Student: The target is an HPr family phosphocarrier protein from Gammaproteobacteria: MKMETARVTNPQGLHARSAATIVKLATLFESSIELKNGAKVANAKNIMALLLLEASKGTQLTVCTDGIDEAQALAQMIRLIEDNFGETSTPSP

The starting binder is an antibody Fv: VH: EVTLKESGPALVKPTQTLTLTCTFSGFSLSTIGAGVGWIRQPPGKALEWLANIWWDDEKFYNPSLKNRLTISKDTSKNQVVLTMTNMDPVDTATYYCARPGKSALLVWGQGTMVTVSS VL: DIQMTQSPSSLSASVGDRVTITCLASEDRELIIAWYQQKPGKAPKLLIYAVDILQSGVPSRFSGSGSGTDYTLTISSLQPEDFATYYCQQNSVFGVTFGGGTKVEIK

Folding the sequences together gives this model.
């Protein structure tokens, strides 16, 4: 089991598109992945649970991973959050 | 058991549009997190990723080919369709569809050879 | 996008040799790396996923390692059935990149 924190910096926070991106990434891994906002906990493979985190801009999320690929899952999830879920001001290709 | 199979023309003339269909079973694109990708391989050359489509209809394309590629899905038919415009002899390749999993392309179709020739 | 430079492009080896194949990433960050084996006329077969995890049914003589920009596939004692072409691949939600391939031939 591994754990790290990352801050939400995109303007809309964790919304439908960013939650879908989290699910796309999370389903690549065999490990269980949870995101936490205080007492709120979401399975990263469940889009509705992610939306219920209510993680707005500035929220510090805790990411917990547990399984055979937990280190890769953690690193990639932290990077996704720090990269604004791919929602940069510059258009992506 | 997950399986995928590519279908389409074996021969295409230069400038024509190629349309390929991936028909799959053992999963559905209505499943959250599911996706299908396309890869090609010219004879004797390296693998080249073309496009992915996800269950939420989000699409990603190889940047060097994006102006020529369109990917779409028909979830009710378990099909994904790739079109590639303005075909050229250098596009002669085996075309594969594949299902992502385990942080990789886990299940591949057998591939279909497409020759572009006058 | 991330480019993967695979080396060598080909090599000749004998049964029993230790073989190492490398992929260099264009960006210095942790990547999702897979390795594939491909024999003529066949689709690629997954060997290693998530950098270093052995796919089910793959012999233990295959191993993966790496971080940052440098990733490797090692075959500890080459067998007759291992003569094939090998590809590395990075995967992301946003796209996929393959290395150029390494053809392993009998010496």
């Amino acid at each position: 089991m591994k754990m790290e924190t990352a801050r939400v910096t995109n303007p809309q926070g964790l919304h439908a598109r960013s939650a879908a991106t989290i699910v796309k990434l999370a389903t690549l891994f065999e490990s269980s992945i949870e995101l936490k906002n205080g007492a709120k906990v979401a399975n990263a493979k469940n889009i509705m649970a992610l939306l219920l985190l209510e993680a707005s801009k500035g929220t510090q999320l805790t990411v917990c991973t547990d399984g055979i690929d937990e280190a890769q899952a953690l690193a990639q999830m932290i990077r996704l959050i720090e990269d604004n879920f791919g929602e940069t001001s510059t258009p992506s290709p | 058991e997950v399986t995928l199979k590519e279908s389409g023309p074996a021969l295409v003339k230069p400038t024509q549009t190629l349309t390929l269909t991936c028909t799959f079973s053992g999963f559905s694109l209505s499943t959250i997190g599911a996706g299908v990708g396309w890869i090609r391989q010219p004879p004797g050359k390296a693998l080249e990723w073309l496009a992915n489509i996800w269950w939420d209809d989000e699409k990603f394309y190889n940047p060097s080919l994006k102006n020529r590629l369109t990917i779409s899905k028909d979830t009710s038919k378990n099909q994904v369709v790739l079109t590639m415009t303005n075909m050229d002899p250098v596009d002669t390749a085996t075309y594969y569809c594949a299902r992502p999993g385990k942080s990789a392309l886990l299940v591949w179709g057998q591939g279909t050879m497409v020759t572009v020739s006058s | 996008d991330i480019q993967m430079t695979q080396s060598p492009s080909s090599l000749s080896a004998s049964v029993g040799d230790r073989v190492t194949i490398t992929c260099l990433a264009s960006e210095d960050r942790e990547l999702i790396i897979a390795w594939y084996q491909q024999k003529p006329g066949k689709a690629p077969k997954l060997l290693i996923y998530a950098v270093d995890i052995l796919q089910s049914g793959v012999p233990s003589r295959f191993s993966g390692s790496g971080s940052g920009t440098d990733y490797t596939l090692t075959i500890s004692s080459l067998q007759p059935e291992d003569f094939a072409t090998y590809y590395c691949q990075q995967n992301s939600v946003f796209g996929v990149t393959f290395g150029g391939g390494t053809k392993v031939e009998i010496k």

Where do they meet?

Tutor: Every structure and binding outcome here comes from prediction, with nothing measured. H: and L: mark the antibody's heavy and light chains, each numbered sequentially; target residues have no prefix.

The site is largely helical. In CDR-H2, H:W54 and H:W55 lie against K24, while H:D56 and H:E58 form salt bridges to it. CDR-H3 meets L28 and E30. The light chain covers T21, L25 and F29, along with Q72, Q76, R79 and their neighbors. Each mutant is compared with the template, the best design so far.

Student: What does L:E30P in CDR-L1 do?

Tutor: It is predicted to bind better and becomes the template. The backbone hydrogen bond to Q76 stays, and proline adds packing against A75. Its ring may also steady the loop.

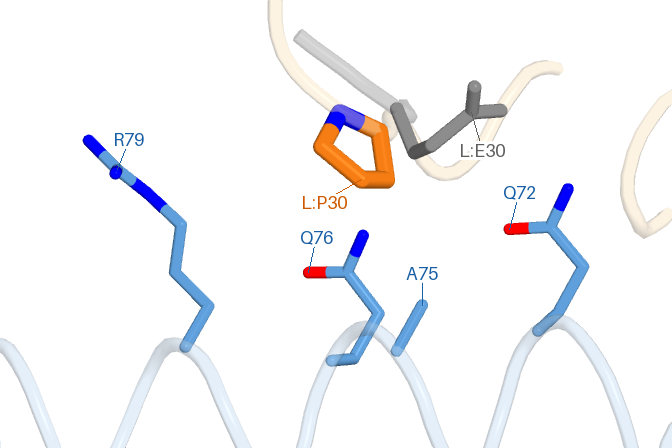
L:E30P is shown with the old side chain gray, the new one orange, and target residues Q72, A75, Q76 and R79 blue. Dashes in these pictures mark polar contacts in a single prediction; a bond that most other predictions lack is treated as absent in the text.

Student: And H:E58A/H:K102E?

Tutor: That mutant ranks lower. Alanine gives up a salt bridge to K24. In CDR-H3, H:E102 trades packing against E30 for a backbone hydrogen bond with T27, and H:S103 loses a hydrogen bond to L28. An acid near E30 may be unwelcome, but either substitution could be responsible.

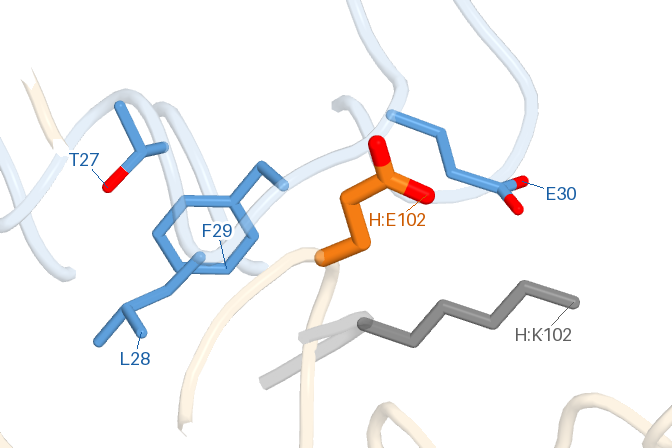
H:K102E is shown with target residues T27, L28, F29 and E30.

Student: How about L:R29I/L:V96S?

Tutor: The calculation favors it, and both substitutions enter the template. L:R29 puts a positive charge beside R79; isoleucine keeps the packing and presumably relieves the repulsion. Neither residue at L:96, in CDR-L3, steadily contacts the target, though an indirect contribution remains possible.

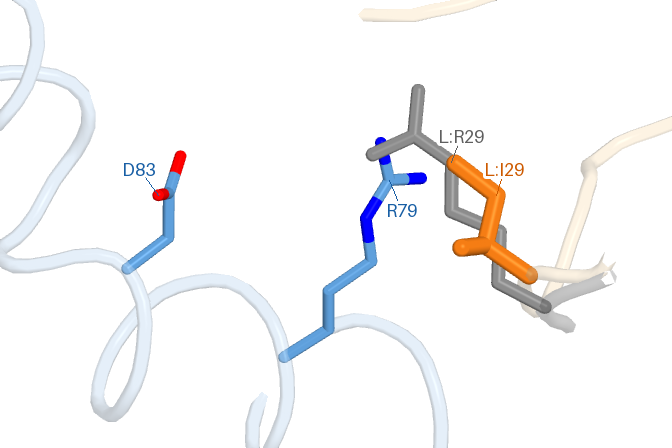
L:R29I is shown with target residues R79 and D83.

Student: What happens with L:A50N/L:V93E?

Tutor: The modelled interaction gets weaker. L:N50 in CDR-L2 gains contacts with F29 and D69, and L:E93 in CDR-L3 forms a salt bridge to R79. However, L:I29 comes away from R79, and L:F94 from L80. The new polar contacts may not repay that lost packing.

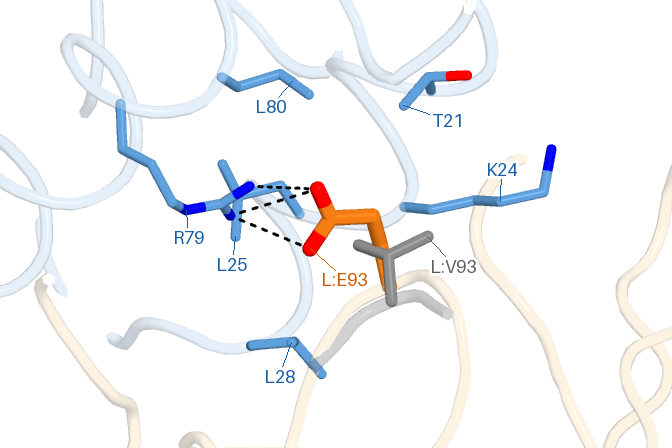
L:V93E is shown with target residues including K24, L25, R79 and L80.

Student: And L:I29Y/L:I32V, both in CDR-L1?

Tutor: It ranks about level, so the template stays. Tyrosine still rests against R79 and adds a hydrogen bond to D83, while valine preserves the contacts with F29 and Q76. The substitutions may each be neutral or may offset one another.

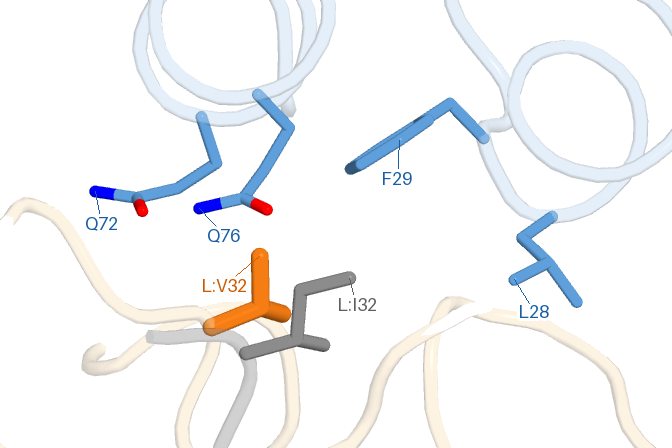
L:I32V is shown with target residues L28, F29, Q72 and Q76.

Student: What about H:P100I in CDR-H3?

Tutor: It is expected to reduce affinity. Proline has no lasting target contact, isoleucine only grazes L28, and H:K102 loses its packing against E30. Removing proline perhaps alters the loop for little return.

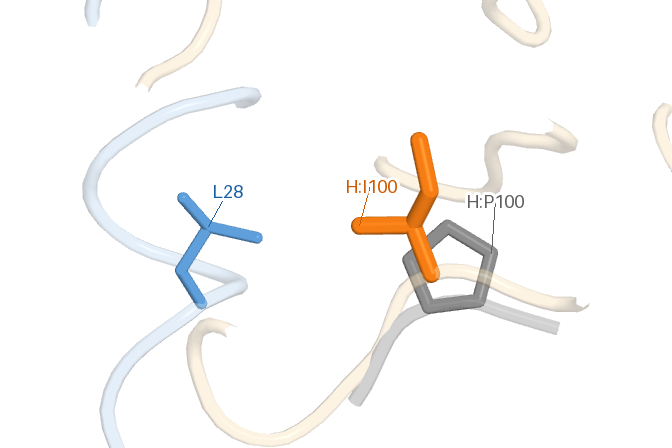
H:P100I is shown with target residue L28.

Student: Does L:A50S change anything?

Tutor: Predicted binding is essentially unchanged, and the template keeps alanine. Both small residues sit against Q72 and make a backbone hydrogen bond to it, so the hydroxyl seems to add little.

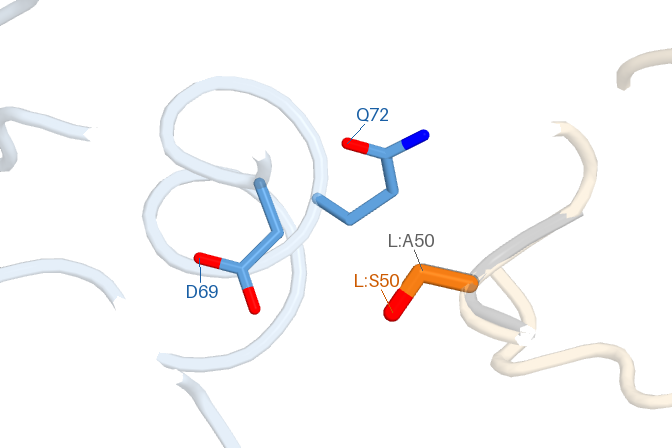
L:A50S is shown with target residues D69 and Q72.

Student: And H:E58Y/L:A50Q?

Tutor: That mutant ranks far lower. No reliable arrangement of the complex emerges, so its contacts cannot be read. Tyrosine removes the charge that pairs with R17 and K24, and glutamine might crowd Q72, but both explanations are conjecture.

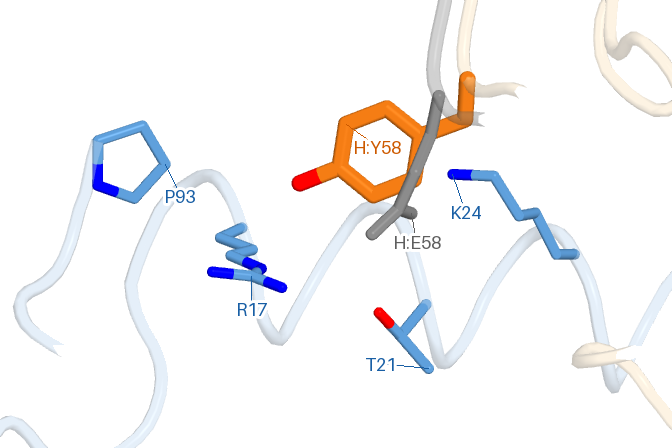
H:E58Y is shown with target residues R17, T21, K24 and P93.

Student: What about H:E58D/L:S96V?

Tutor: It is predicted to bind worse. Aspartate keeps the salt bridge to K24 but loses the one to R17, plausibly because it is shorter. L:96 returns to valine, still without steady target contact, and its share of the effect cannot be separated.

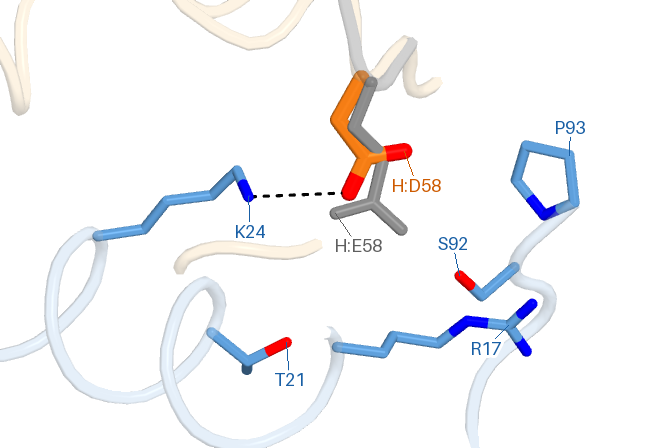
H:E58D is shown with target residues including R17, T21 and K24.

Student: How does H:S103M/L:L31D fare?

Tutor: The calculation disfavors it. Methionine reaches L25, L28 and F29, while L:31 in CDR-L1 stays at the fringe of the site. Although H:W54 gains contact with L28, packing disappears between H:K102 and E30, L:I29 and R79, and L:I32 and F29. The local gain may come at the neighbors' expense.

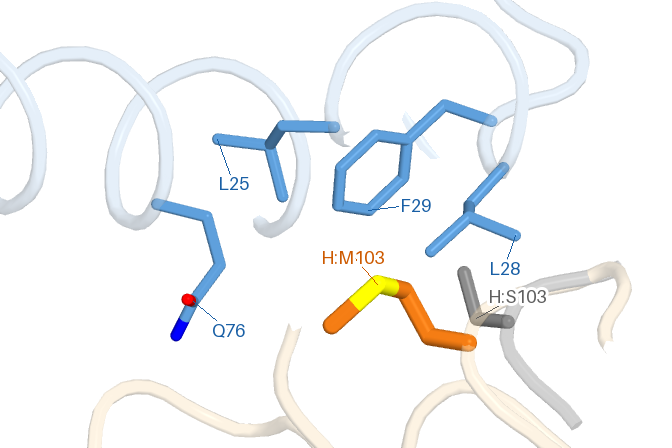
H:S103M is shown with target residues L25, L28, F29 and Q76.

Student: And H:I32A/L:L31P?

Tutor: The modelled interaction weakens. H:32 in CDR-H1 only brushes the area around V23 before and after, and L:31 likewise skims Q76. Such faint contacts do not explain the result.

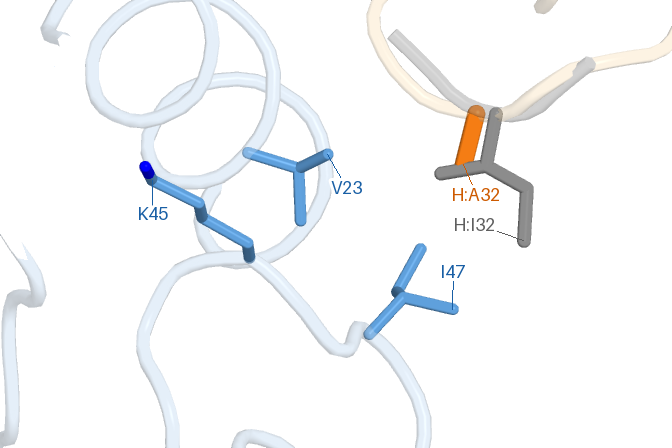
H:I32A is shown with target residues V23, K45 and I47.

Student: What does H:D56M do?

Tutor: It is expected to reduce affinity sharply. A salt bridge to K24 gives way to nonpolar contact with A20. As the only substitution here, it strongly suggests that this charge pairing matters.

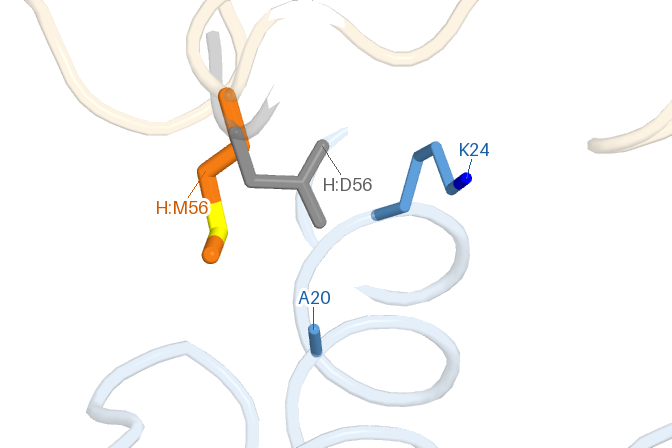
H:D56M is shown with target residues A20 and K24.

Student: And H:S103P?

Tutor: It ranks about the same, and serine stays in the template. Proline loses the hydrogen bonds to the L28 backbone and makes no consistent contact in their place. Those bonds may be dispensable, or a stiffer loop may compensate.

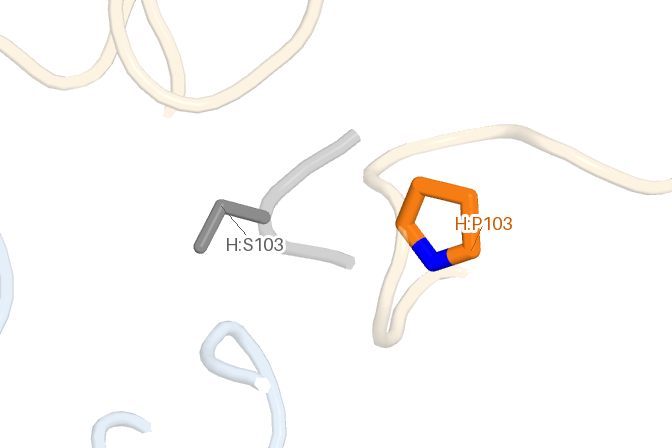
H:S103P is shown with the old binder laid onto the new pose and no target residue near enough to draw.

Student: What about H:G35L/H:P100I?

Tutor: This mutant is predicted to bind better and becomes the template. H:L35 in CDR-H1 and H:I100 both lightly touch L28, where glycine and proline have no steady contact. H:W54 and H:S103 now also pack against L28. Meanwhile H:S103 loses a hydrogen bond to it, and L:F94 leaves L80 and G86.

H:P100I alone ranks lower on the same template, so adding H:G35L reverses that outcome, perhaps by completing a hydrophobic pocket around L28. Whether H:G35L would help alone is unknown.

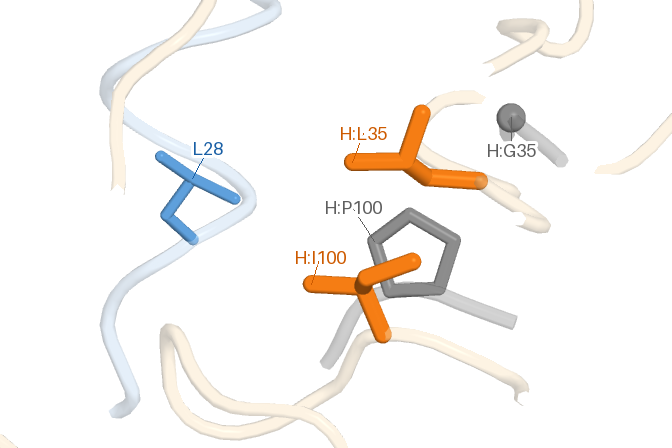
H:G35L/H:P100I is shown with target residue L28.

Student: How does H:W54Q/L:I29E compare?

Tutor: It is heavily disfavored by the calculation. Tryptophan covers K24 and L28, whereas glutamine hardly reaches K24. H:S103 also swaps packing against L28 for a hydrogen bond, and L:A50 loses packing against Q72. L:E29 does gain a salt bridge to R79. Losing the broad aromatic surface is a likely cause, though it is not isolated.

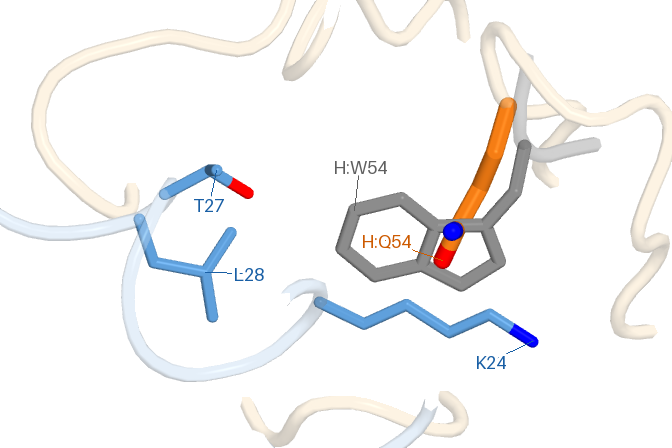
H:W54Q is shown with target residues K24, T27 and L28.

Student: And H:S103M/L:L31S?

Tutor: It ranks lower. Methionine lies against L28 and F29 but lacks serine's backbone hydrogen bond, and L:31 loses its faint contacts. L:D28 gains a backbone hydrogen bond to R79 and L:F94 regains G86, yet L:I29 and L:Y49 lose packing against R79 and E30, respectively. Both methionine mutants disturb those two target residues, but both also alter L:31, so the cause remains open.

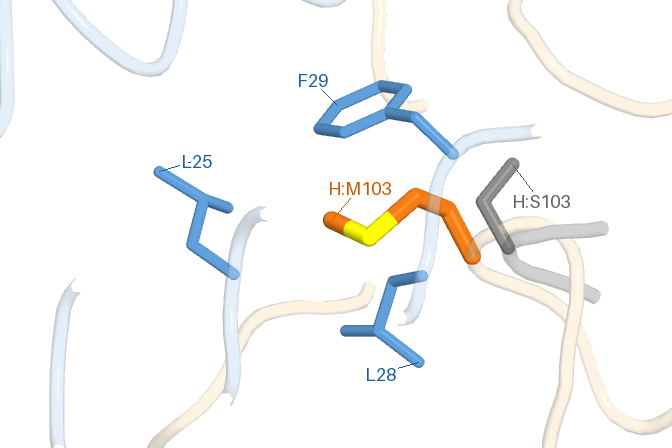
H:S103M is shown with target residues L25, L28 and F29.

Student: Which design ranks highest overall?

Tutor: The one carrying H:G35L/H:P100I/L:R29I/L:E30P/L:V96S. It is predicted to bind far better than the start, with a confidently modelled interface. Its sequence is: VH: EVTLKESGPALVKPTQTLTLTCTFSGFSLSTIGALVGWIRQPPGKALEWLANIWWDDEKFYNPSLKNRLTISKDTSKNQVVLTMTNMDPVDTATYYCARIGKSALLVWGQGTMVTVSS VL: DIQMTQSPSSLSASVGDRVTITCLASEDIPLIIAWYQQKPGKAPKLLIYAVDILQSGVPSRFSGSGSGTDYTLTISSLQPEDFATYYCQQNSVFGSTFGGGTKVEIK

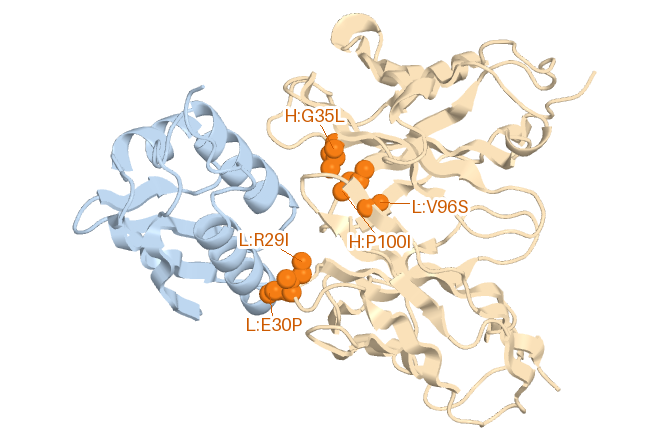
The whole final complex is shown with the target pale blue, the binder pale orange, and side chains that differ from the start as orange spheres.

Student: So what does this target want from a binder?

Tutor: The predictions favor surrounding K24 with acids at H:56 and H:58 and aromatic rings at H:54 and H:55, with the clearest evidence for H:D56. Around L28, they favor hydrophobic side chains at H:35 and H:100 together. On the light chain, they favor proline at L:30 against A75 and, apparently, an uncharged residue at L:29 against R79. Nonpolar L:I32, L:V93 and L:F94 cover F29, L25 and T21, and a small residue suits L:50 beside Q72.

They argue against removing the acids around K24 or introducing H:P100I alone. Less certainly, because these come paired with other substitutions, they discourage replacing H:W54 or L:L31, putting methionine at H:103, and placing an amide side chain at L:50. A new hydrogen bond or salt bridge is no assurance of better predicted binding, especially when existing packing is lost.